A phenylalanine on a loop of MutT, a protein from Actinomycetota annotated as a DNA mismatch repair protein, was the most distinctive residue of the site studied here. In the starting model, side chains from both CDR1 and CDR2 of a nanobody binder gathered around it. All structures and outcomes described below were computed rather than measured, and experiments might show different effects on binding.

Target sequence: MSPSLNLRTAGLKLYSRLPSVVTQRAVRIAMPSFTLGVMPVISRPDGRVLLVRHSYMAGWGFPGGLVNRRERPEVAVARETREEVGLRIELIGEPAVTVDPFKQVIRVIYPAVPASGVDPMAARPASEEIIEVKWFDPKQLPSLAPEAREALATLERARGGYR

Starting nanobody sequence: QVKLQESGGGLVQPGESLTLSCAVSVRFTIGDIRGWYRQAPGKQREMVASINNSGGTKYLDSVKGRFTVSRDNTKNTVKLQMNSLKPEDTAIYYCNAAILRRHGDINYWGQGTQVTVSS

Predicted complex (target, then binder):
Amino acid sequence: MSPSLNLRTAGLKLYSRLPSVVTQRAVRIAMPSFTLGVMPVISRPDGRVLLVRHSYMAGWGFPGGLVNRRERPEVAVARETREEVGLRIELIGEPAVTVDPFKQVIRVIYPAVPASGVDPMAARPASEEIIEVKWFDPKQLPSLAPEAREALATLERARGGYR
Amino acid sequence: QVKLQESGGGLVQPGESLTLSCAVSVRFTIGDIRGWYRQAPGKQREMVASINNSGGTKYLDSVKGRFTVSRDNTKNTVKLQMNSLKPEDTAIYYCNAAILRRHGDINYWGQGTQVTVSS
Repeated sequence: MSPSLNLRTAGLKLYSRLPSVVTQRAVRIAMPSFTLGVMPVISRPDGRVLLVRHSYMAGWGFPGGLVNRRERPEVAVARETREEVGLRIELIGEPAVTVDPFKQVIRVIYPAVPASGVDPMAARPASEEIIEVKWFDPKQLPSLAPEAREALATLERARGGYR
Repeated sequence: QVKLQESGGGLVQPGESLTLSCAVSVRFTIGDIRGWYRQAPGKQREMVASINNSGGTKYLDSVKGRFTVSRDNTKNTVKLQMNSLKPEDTAIYYCNAAILRRHGDINYWGQGTQVTVSS
């Protein structure tokens, strides 16, 4: 006797009675998703900002990375900064958000300072992907990667209010 | 590391069609972009068409309605259907894969394939 169990038909009849968490999963799979990234804009007391050169990118950028599963963005930005440049940071003020709907990427931009008791000059390349780490006068910034340019402009707009 | 191989270029008459194809050695995942750029002699490279992981597309204005970008994620290919070709479409066409990394995209390029539309 060949297998005759019709699991497809039984599965369809049970689908309408599934808990809401299961049907919410189905919606999440069917709908477009976004990747969530974070970037710190880290300022010293003299106003200089921390930039990195990444081995794969033209121009200078901010430290940062992607938010892991079940990780809060503010935790992720601190983790990525330690991993990439070896610097502990304190988040200040309100973050800004950038959205690229075509790439389906959201980035949270955190203004930050080095944590209390940390020497800002101890920041250095701390992962293989980071080839340079330097502090720059915001009035004399080097050529920025596009994402860094957008992040800085967005944060300045949000921090400076409405002009 | 990531390899892109174009095919399908050639010489055609105005009004004819060509299909470009590009095999990409890595899977197409969320946050990634695939597409086609072109560069005519003496001009800057310009985006012609791009496609995201959800199937959303963008096109250069001058090719809208004539060109269609598509993908086959099972075969890791991206194609460009070029209809109603004009002499101004003459260029080297490059396949592009933009792969999402921590700070932005890493862009990978094919060697390019020549498309010539005789005048």

Residues were numbered sequentially along each chain, not by an antibody scheme. The phenylalanine, target F102, was met by binder I33, S50, N52 and K58. CDR3 reached a second region, containing target Y56, G64, G65 and the acidic helix residues E80 and E84. Each mutant was built from and compared with the reference, meaning the best design up to that point, initially the starting nanobody. All replacements were in the binder.

## S54D

The CDR2 replacement S54D was expected to enhance affinity. Serine had formed a hydrogen bond with target Q104, and aspartate kept that bond while also resting against the glutamine. A carboxylate is a good acceptor for an amide, and the slightly larger side chain probably made a closer fit. This mutant became the reference.

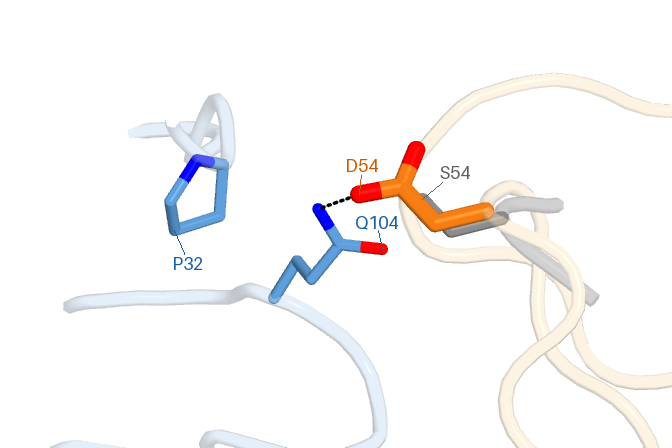
S54D near target P32 and Q104, with the old side chain in gray, the new one in orange and target residues in blue. The close-ups each come from a single predicted structure, whose polar contacts are dashed; some don't hold up in repeat predictions, and the text doesn't count them.

## N52V

A large predicted loss followed N52V, also in CDR2. Asparagine had both lain against target F102 and hydrogen-bonded to its backbone. The mutant could not be placed reliably on the target, so its contacts were unknown. Valine has no polar side-chain group, however, and loss of the backbone bond was a plausible cause.

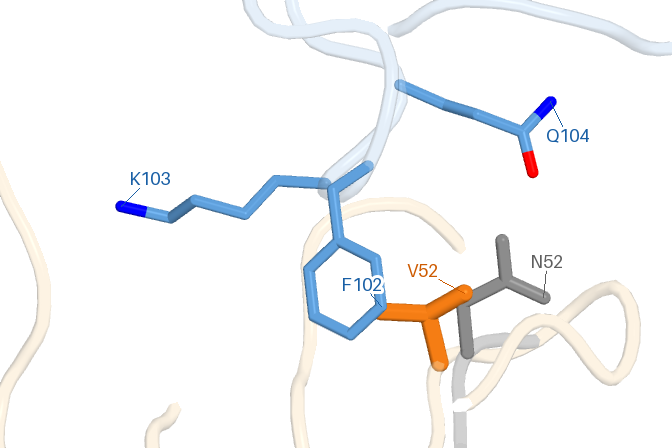
N52V beside target F102, K103 and Q104.

## I51Y

I51Y was predicted to be severely damaging. The isoleucine had only grazed target F102, and no dependable complex emerged with tyrosine, so direct contacts did not explain the result. This position usually faces the nanobody core, where a bulky ring might have disturbed the neighbouring S50 and N52.

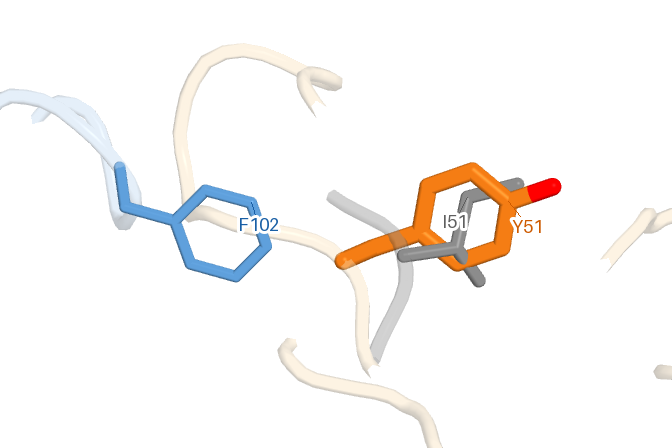
I51Y near target F102, with the mutant laid onto the earlier design's pose.

## D54W

With D54W, the nanobody was far less likely to bind, by the model. Aspartate's hydrogen bond and close fit with target Q104 gave way to an uncertain binding position. Since serine and aspartate had both been accommodated, the site seemed to suit a small polar group better than a large indole.

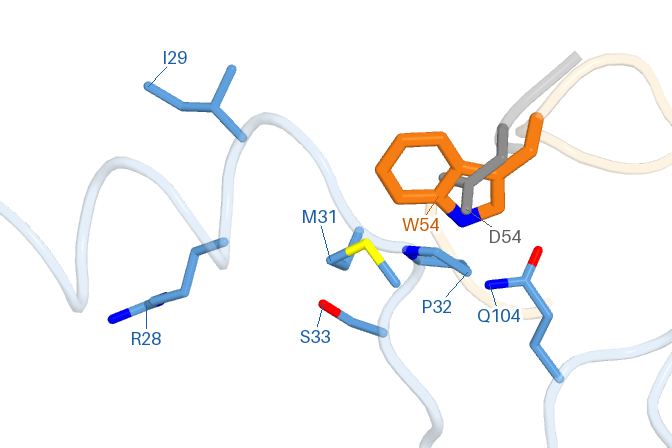
D54W with target R28, I29, P32, S33 and Q104.

## R102Y

In CDR3, R102Y was expected to reduce affinity sharply. Binder R102 had lain along target G65 and formed salt bridges with E80 and E84, whereas the mutant had no well-defined placement. Tyrosine is neutral and rigid, and presumably could not stand in for a flexible, positively charged side chain beside these acids.

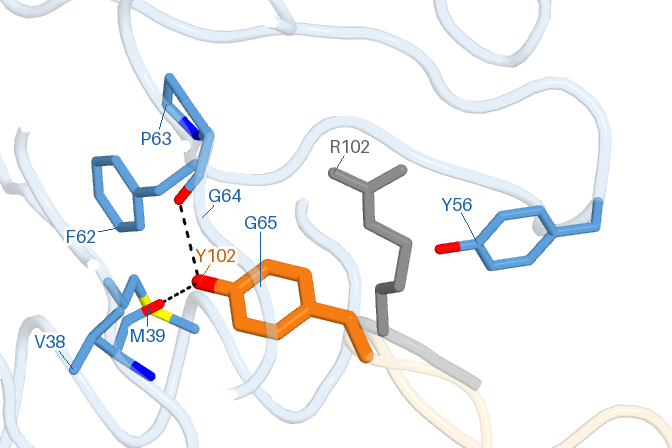
R102Y among target M39, Y56, P63, G64 and G65.

## N52K/R102E

Together, N52K/R102E were predicted to diminish binding greatly. The model found no convincing arrangement for the complex. The pair removed the asparagine that bonded to the backbone of target F102 and put a negative charge where arginine had paired with target E80 and E84. Either change could have been harmful, and their effects could not be separated.

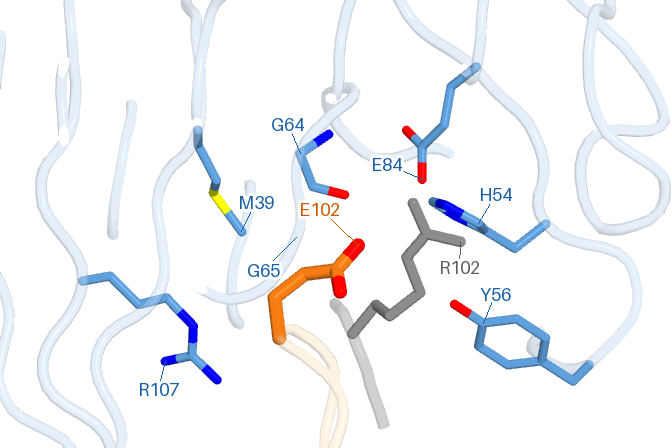
R102E with target H54, Y56, G65, E84 and R107.

## I51L/G56N

The CDR2 pair I51L/G56N gave a predicted loss. Both original residues had been only at the fringe of target F102, and the mutant's position on the target was unresolved, leaving the contacts uninformative. Altered branching at position 51 or the loss of glycine's backbone freedom might have reshaped the loop.

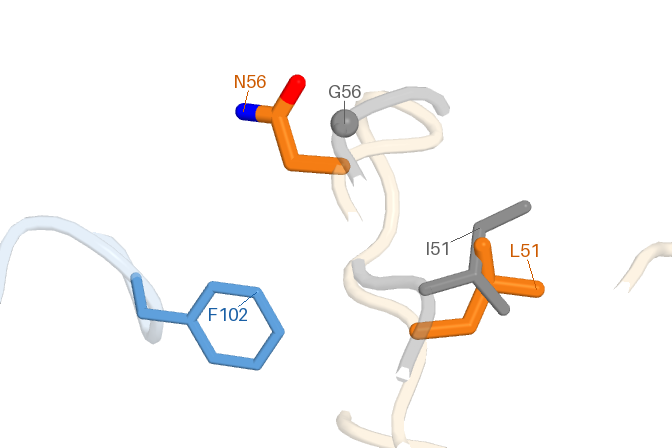
I51L and G56N near target F102.

## D105Y

D105Y, in CDR3, was predicted to be tolerated, with little overall change. Aspartate had formed a salt bridge with target K103 but also sat near the like-charged E147. Tyrosine stayed in contact with K103 and had neither charge interaction, so a lost attraction may have been offset by a lost repulsion.

Other contacts shifted as well. Binder H103 exchanged its hydrogen bond to target H54 for one to E129 and moved from P63 towards E84, while binder I30 settled against target S33 and binder L100 left target V105. The replacement was not retained.

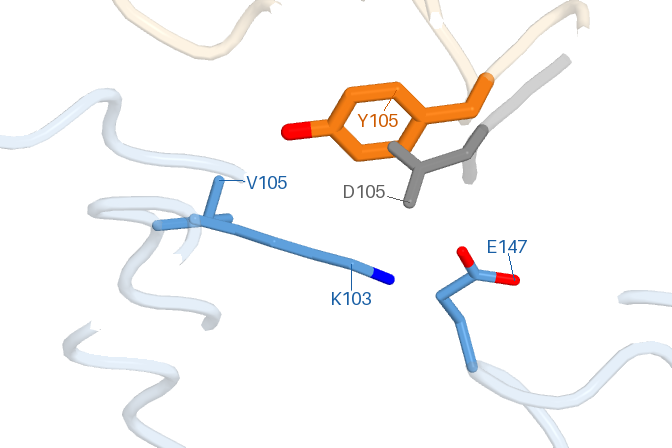
D105Y with target K103, V105 and E147.

## N52E/R101M

By the model, N52E/R101M made binding much less likely. In the reference, binder R101 had rested on target Y56 and formed a salt bridge with E129, which methionine could not do. Glutamate, in turn, lacked the amide donor that N52 offered the backbone of target F102. No trustworthy complex was obtained, and the loss could not be assigned to either replacement.

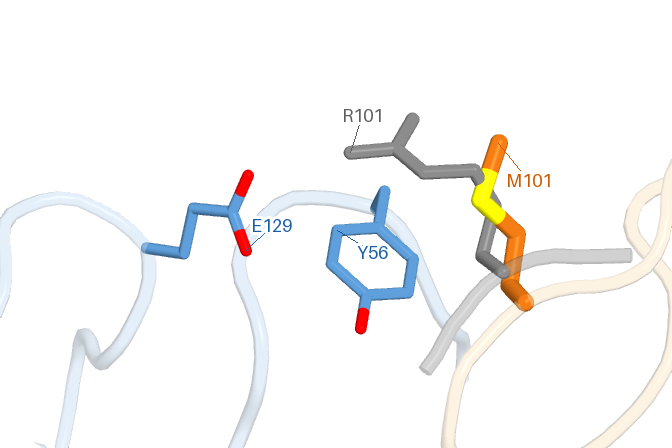
R101M near target Y56 and E129, with the mutant laid onto the earlier design's pose.

## N52M

N52M alone was predicted to be strongly damaging, and its mode of binding remained undetermined. Methionine could in principle have lain against the ring of target F102, but could not have reproduced asparagine's bond to the backbone. Along with the valine result and the paired lysine and glutamate mutants, this suggested a need for a short polar amide at position 52.

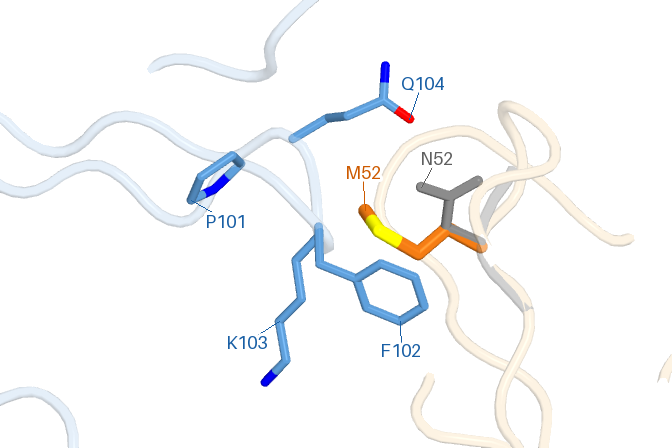
N52M beside target P101, F102, K103 and Q104, with the mutant laid onto the earlier design's pose.

## R102K

R102K was predicted to boost binding. Lysine preserved the contact with target G65 and the salt bridge to E80, but not the bridge to E84. Binder D105 also lost its close packing with target K103. The contacts therefore did not explain the gain, although the slimmer side chain may have fitted more easily. Set beside the tyrosine and glutamate mutants, the result suggested that positive charge mattered here more than arginine itself. R102K joined S54D in the reference.

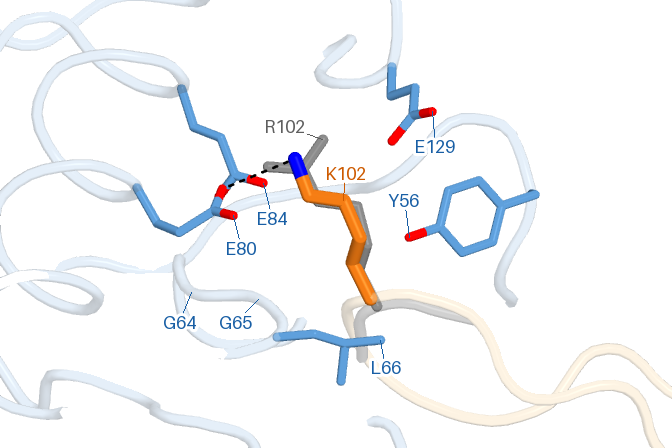
R102K with target Y56, G65, E80, E84 and E129.

## I106V

The CDR3 replacement I106V was expected to reduce affinity substantially. Isoleucine had leaned on the ring of target Y56, and with valine the model no longer settled on a credible complex. Shortening the side chain may have weakened that hydrophobic contact in this background, though it was a large effect for a single methyl group.

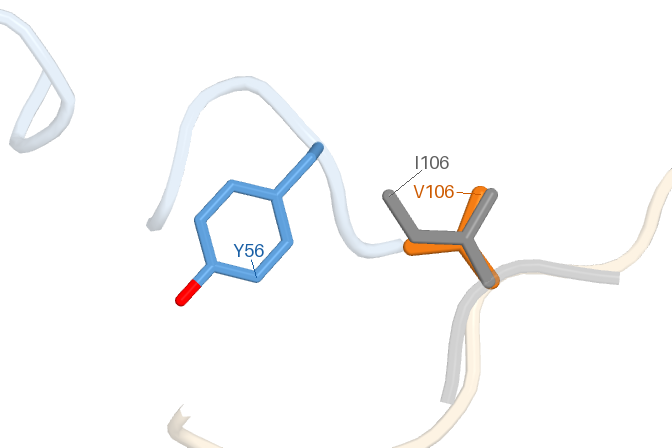
I106V beside target Y56.

## I30V/H103V

The combination I30V/H103V produced a large predicted gain. In CDR1, I30 had only brushed target S33, T35 and Q104, whereas V30 sat against S33 and F34 and bonded to T35 through its own backbone.

In CDR3, H103 had contacted target H54, P63 and G64, with hydrogen bonds to H54, E84 and the G64 backbone. V103 gave up those bonds, nestled among M39, H54, M57 and G64, and made a backbone hydrogen bond to Y56. Elsewhere, binder D54 gained a backbone bond to target Q104, and binder D105 lost one to target E147.

The methionine-lined pocket plausibly suited a compact nonpolar residue, and the smaller side chains may have let both loops approach more closely. Neither replacement was tested alone, so the gain belonged to the pair, and both entered the reference.

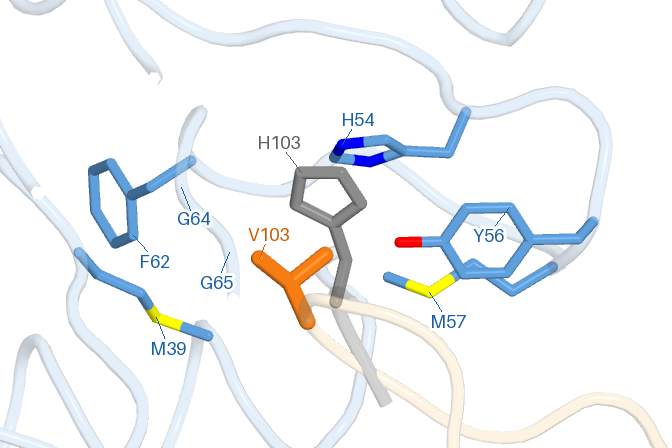
H103V among target M39, H54, Y56, M57 and G64.

## A98N/I106V

A98N/I106V was expected to leave affinity essentially unchanged. Alanine had made no persistent target contact, and asparagine only skimmed target K103. V106 maintained the contact with target Y56, while binder K102 drew closer to target E80. Valine was thus acceptable here despite its earlier predicted cost. The newer reference may have depended less on position 106, or N98 may have compensated. The pair was not carried forward.

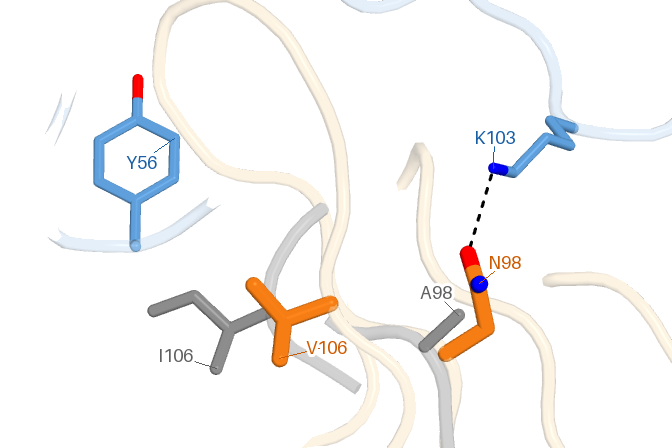
A98N and I106V with target Y56 and K103.

## S50G/I106L

S50G/I106L was predicted to diminish binding. Serine had rested against target F102, which glycine scarcely reached, while leucine still met target Y56. Binder K102 gained packing with target E80, but the backbone bonds from binder V30 to target T35 and from binder D54 to target Q104 disappeared. The CDR1 and CDR2 side of the interface appeared to have loosened, though neither replacement could be singled out.

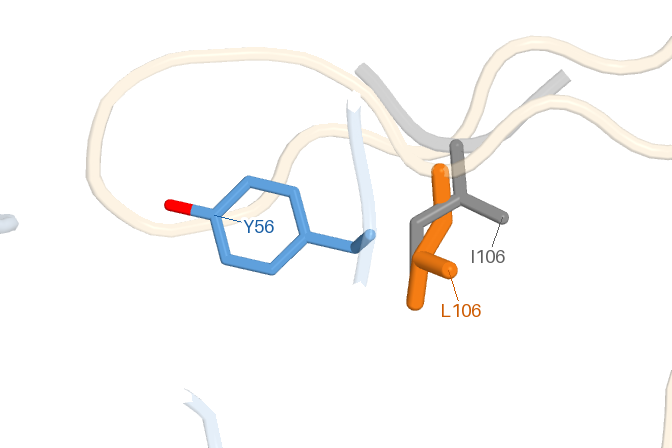
I106L beside target Y56.

## S50L/I106W

For S50L/I106W, the model indicated a large loss, and the nanobody moved to a different surface. Position 50 left target F102, with leucine only glancing off target S116. W106, no longer at target Y56, lay against S43, R44, P45, I92 and V113 and bonded to the backbone of S43 and R44. The backbone bonds to target T35 and Q104 were also lost. One or both larger side chains probably did not fit the original site, and the new contacts did not make up for it.

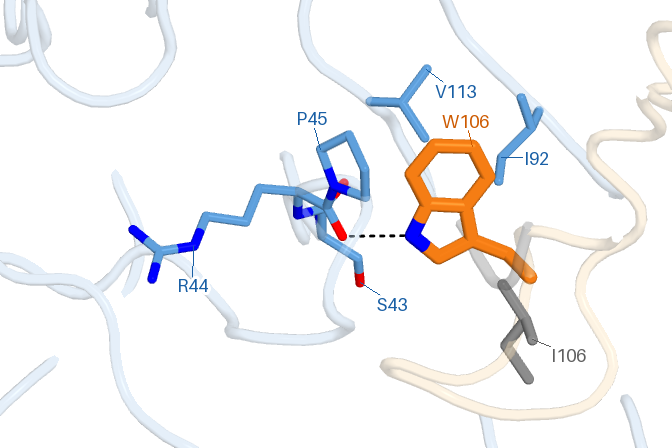
I106W with target S43, R44, P45, I92 and V113, with the old binder laid onto the new pose.

## What the predictions favored

The best design carried I30V/S54D/R102K/H103V. It was far more likely to bind than the starting nanobody, by the model, although its predicted interface was only moderately certain.

Final nanobody sequence: QVKLQESGGGLVQPGESLTLSCAVSVRFTVGDIRGWYRQAPGKQREMVASINNDGGTKYLDSVKGRFTVSRDNTKNTVKLQMNSLKPEDTAIYYCNAAILRKVGDINYWGQGTQVTVSS

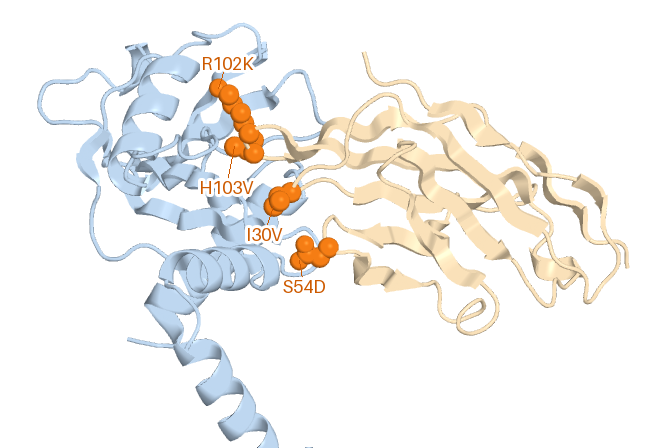
The whole final complex, with the target in pale blue, the binder in pale orange and side chains that differ from the start as orange spheres.

Around target F102, the predictions favored asparagine at binder position 52 to bond with the backbone, supported by I33, S50 and K58. They favored a small polar residue at 54, preferably aspartate, facing target Q104. Valines at 30 and 103 were favored as a pair, the first beside target S33 to T35 and the second in the pocket by target M39 and M57.

In the rest of CDR3, position 102 called for a positive charge facing target E80, with lysine preferred to arginine. Binder R101 and an aliphatic residue at 106, most dependably isoleucine, covered target Y56, while position 105 accepted either aspartate or tyrosine. The changes to avoid, by these predictions, were replacement of N52, large aromatic residues at 51 or 54, loss of the positive charge at 102, and enlargement of positions 50 and 106 together.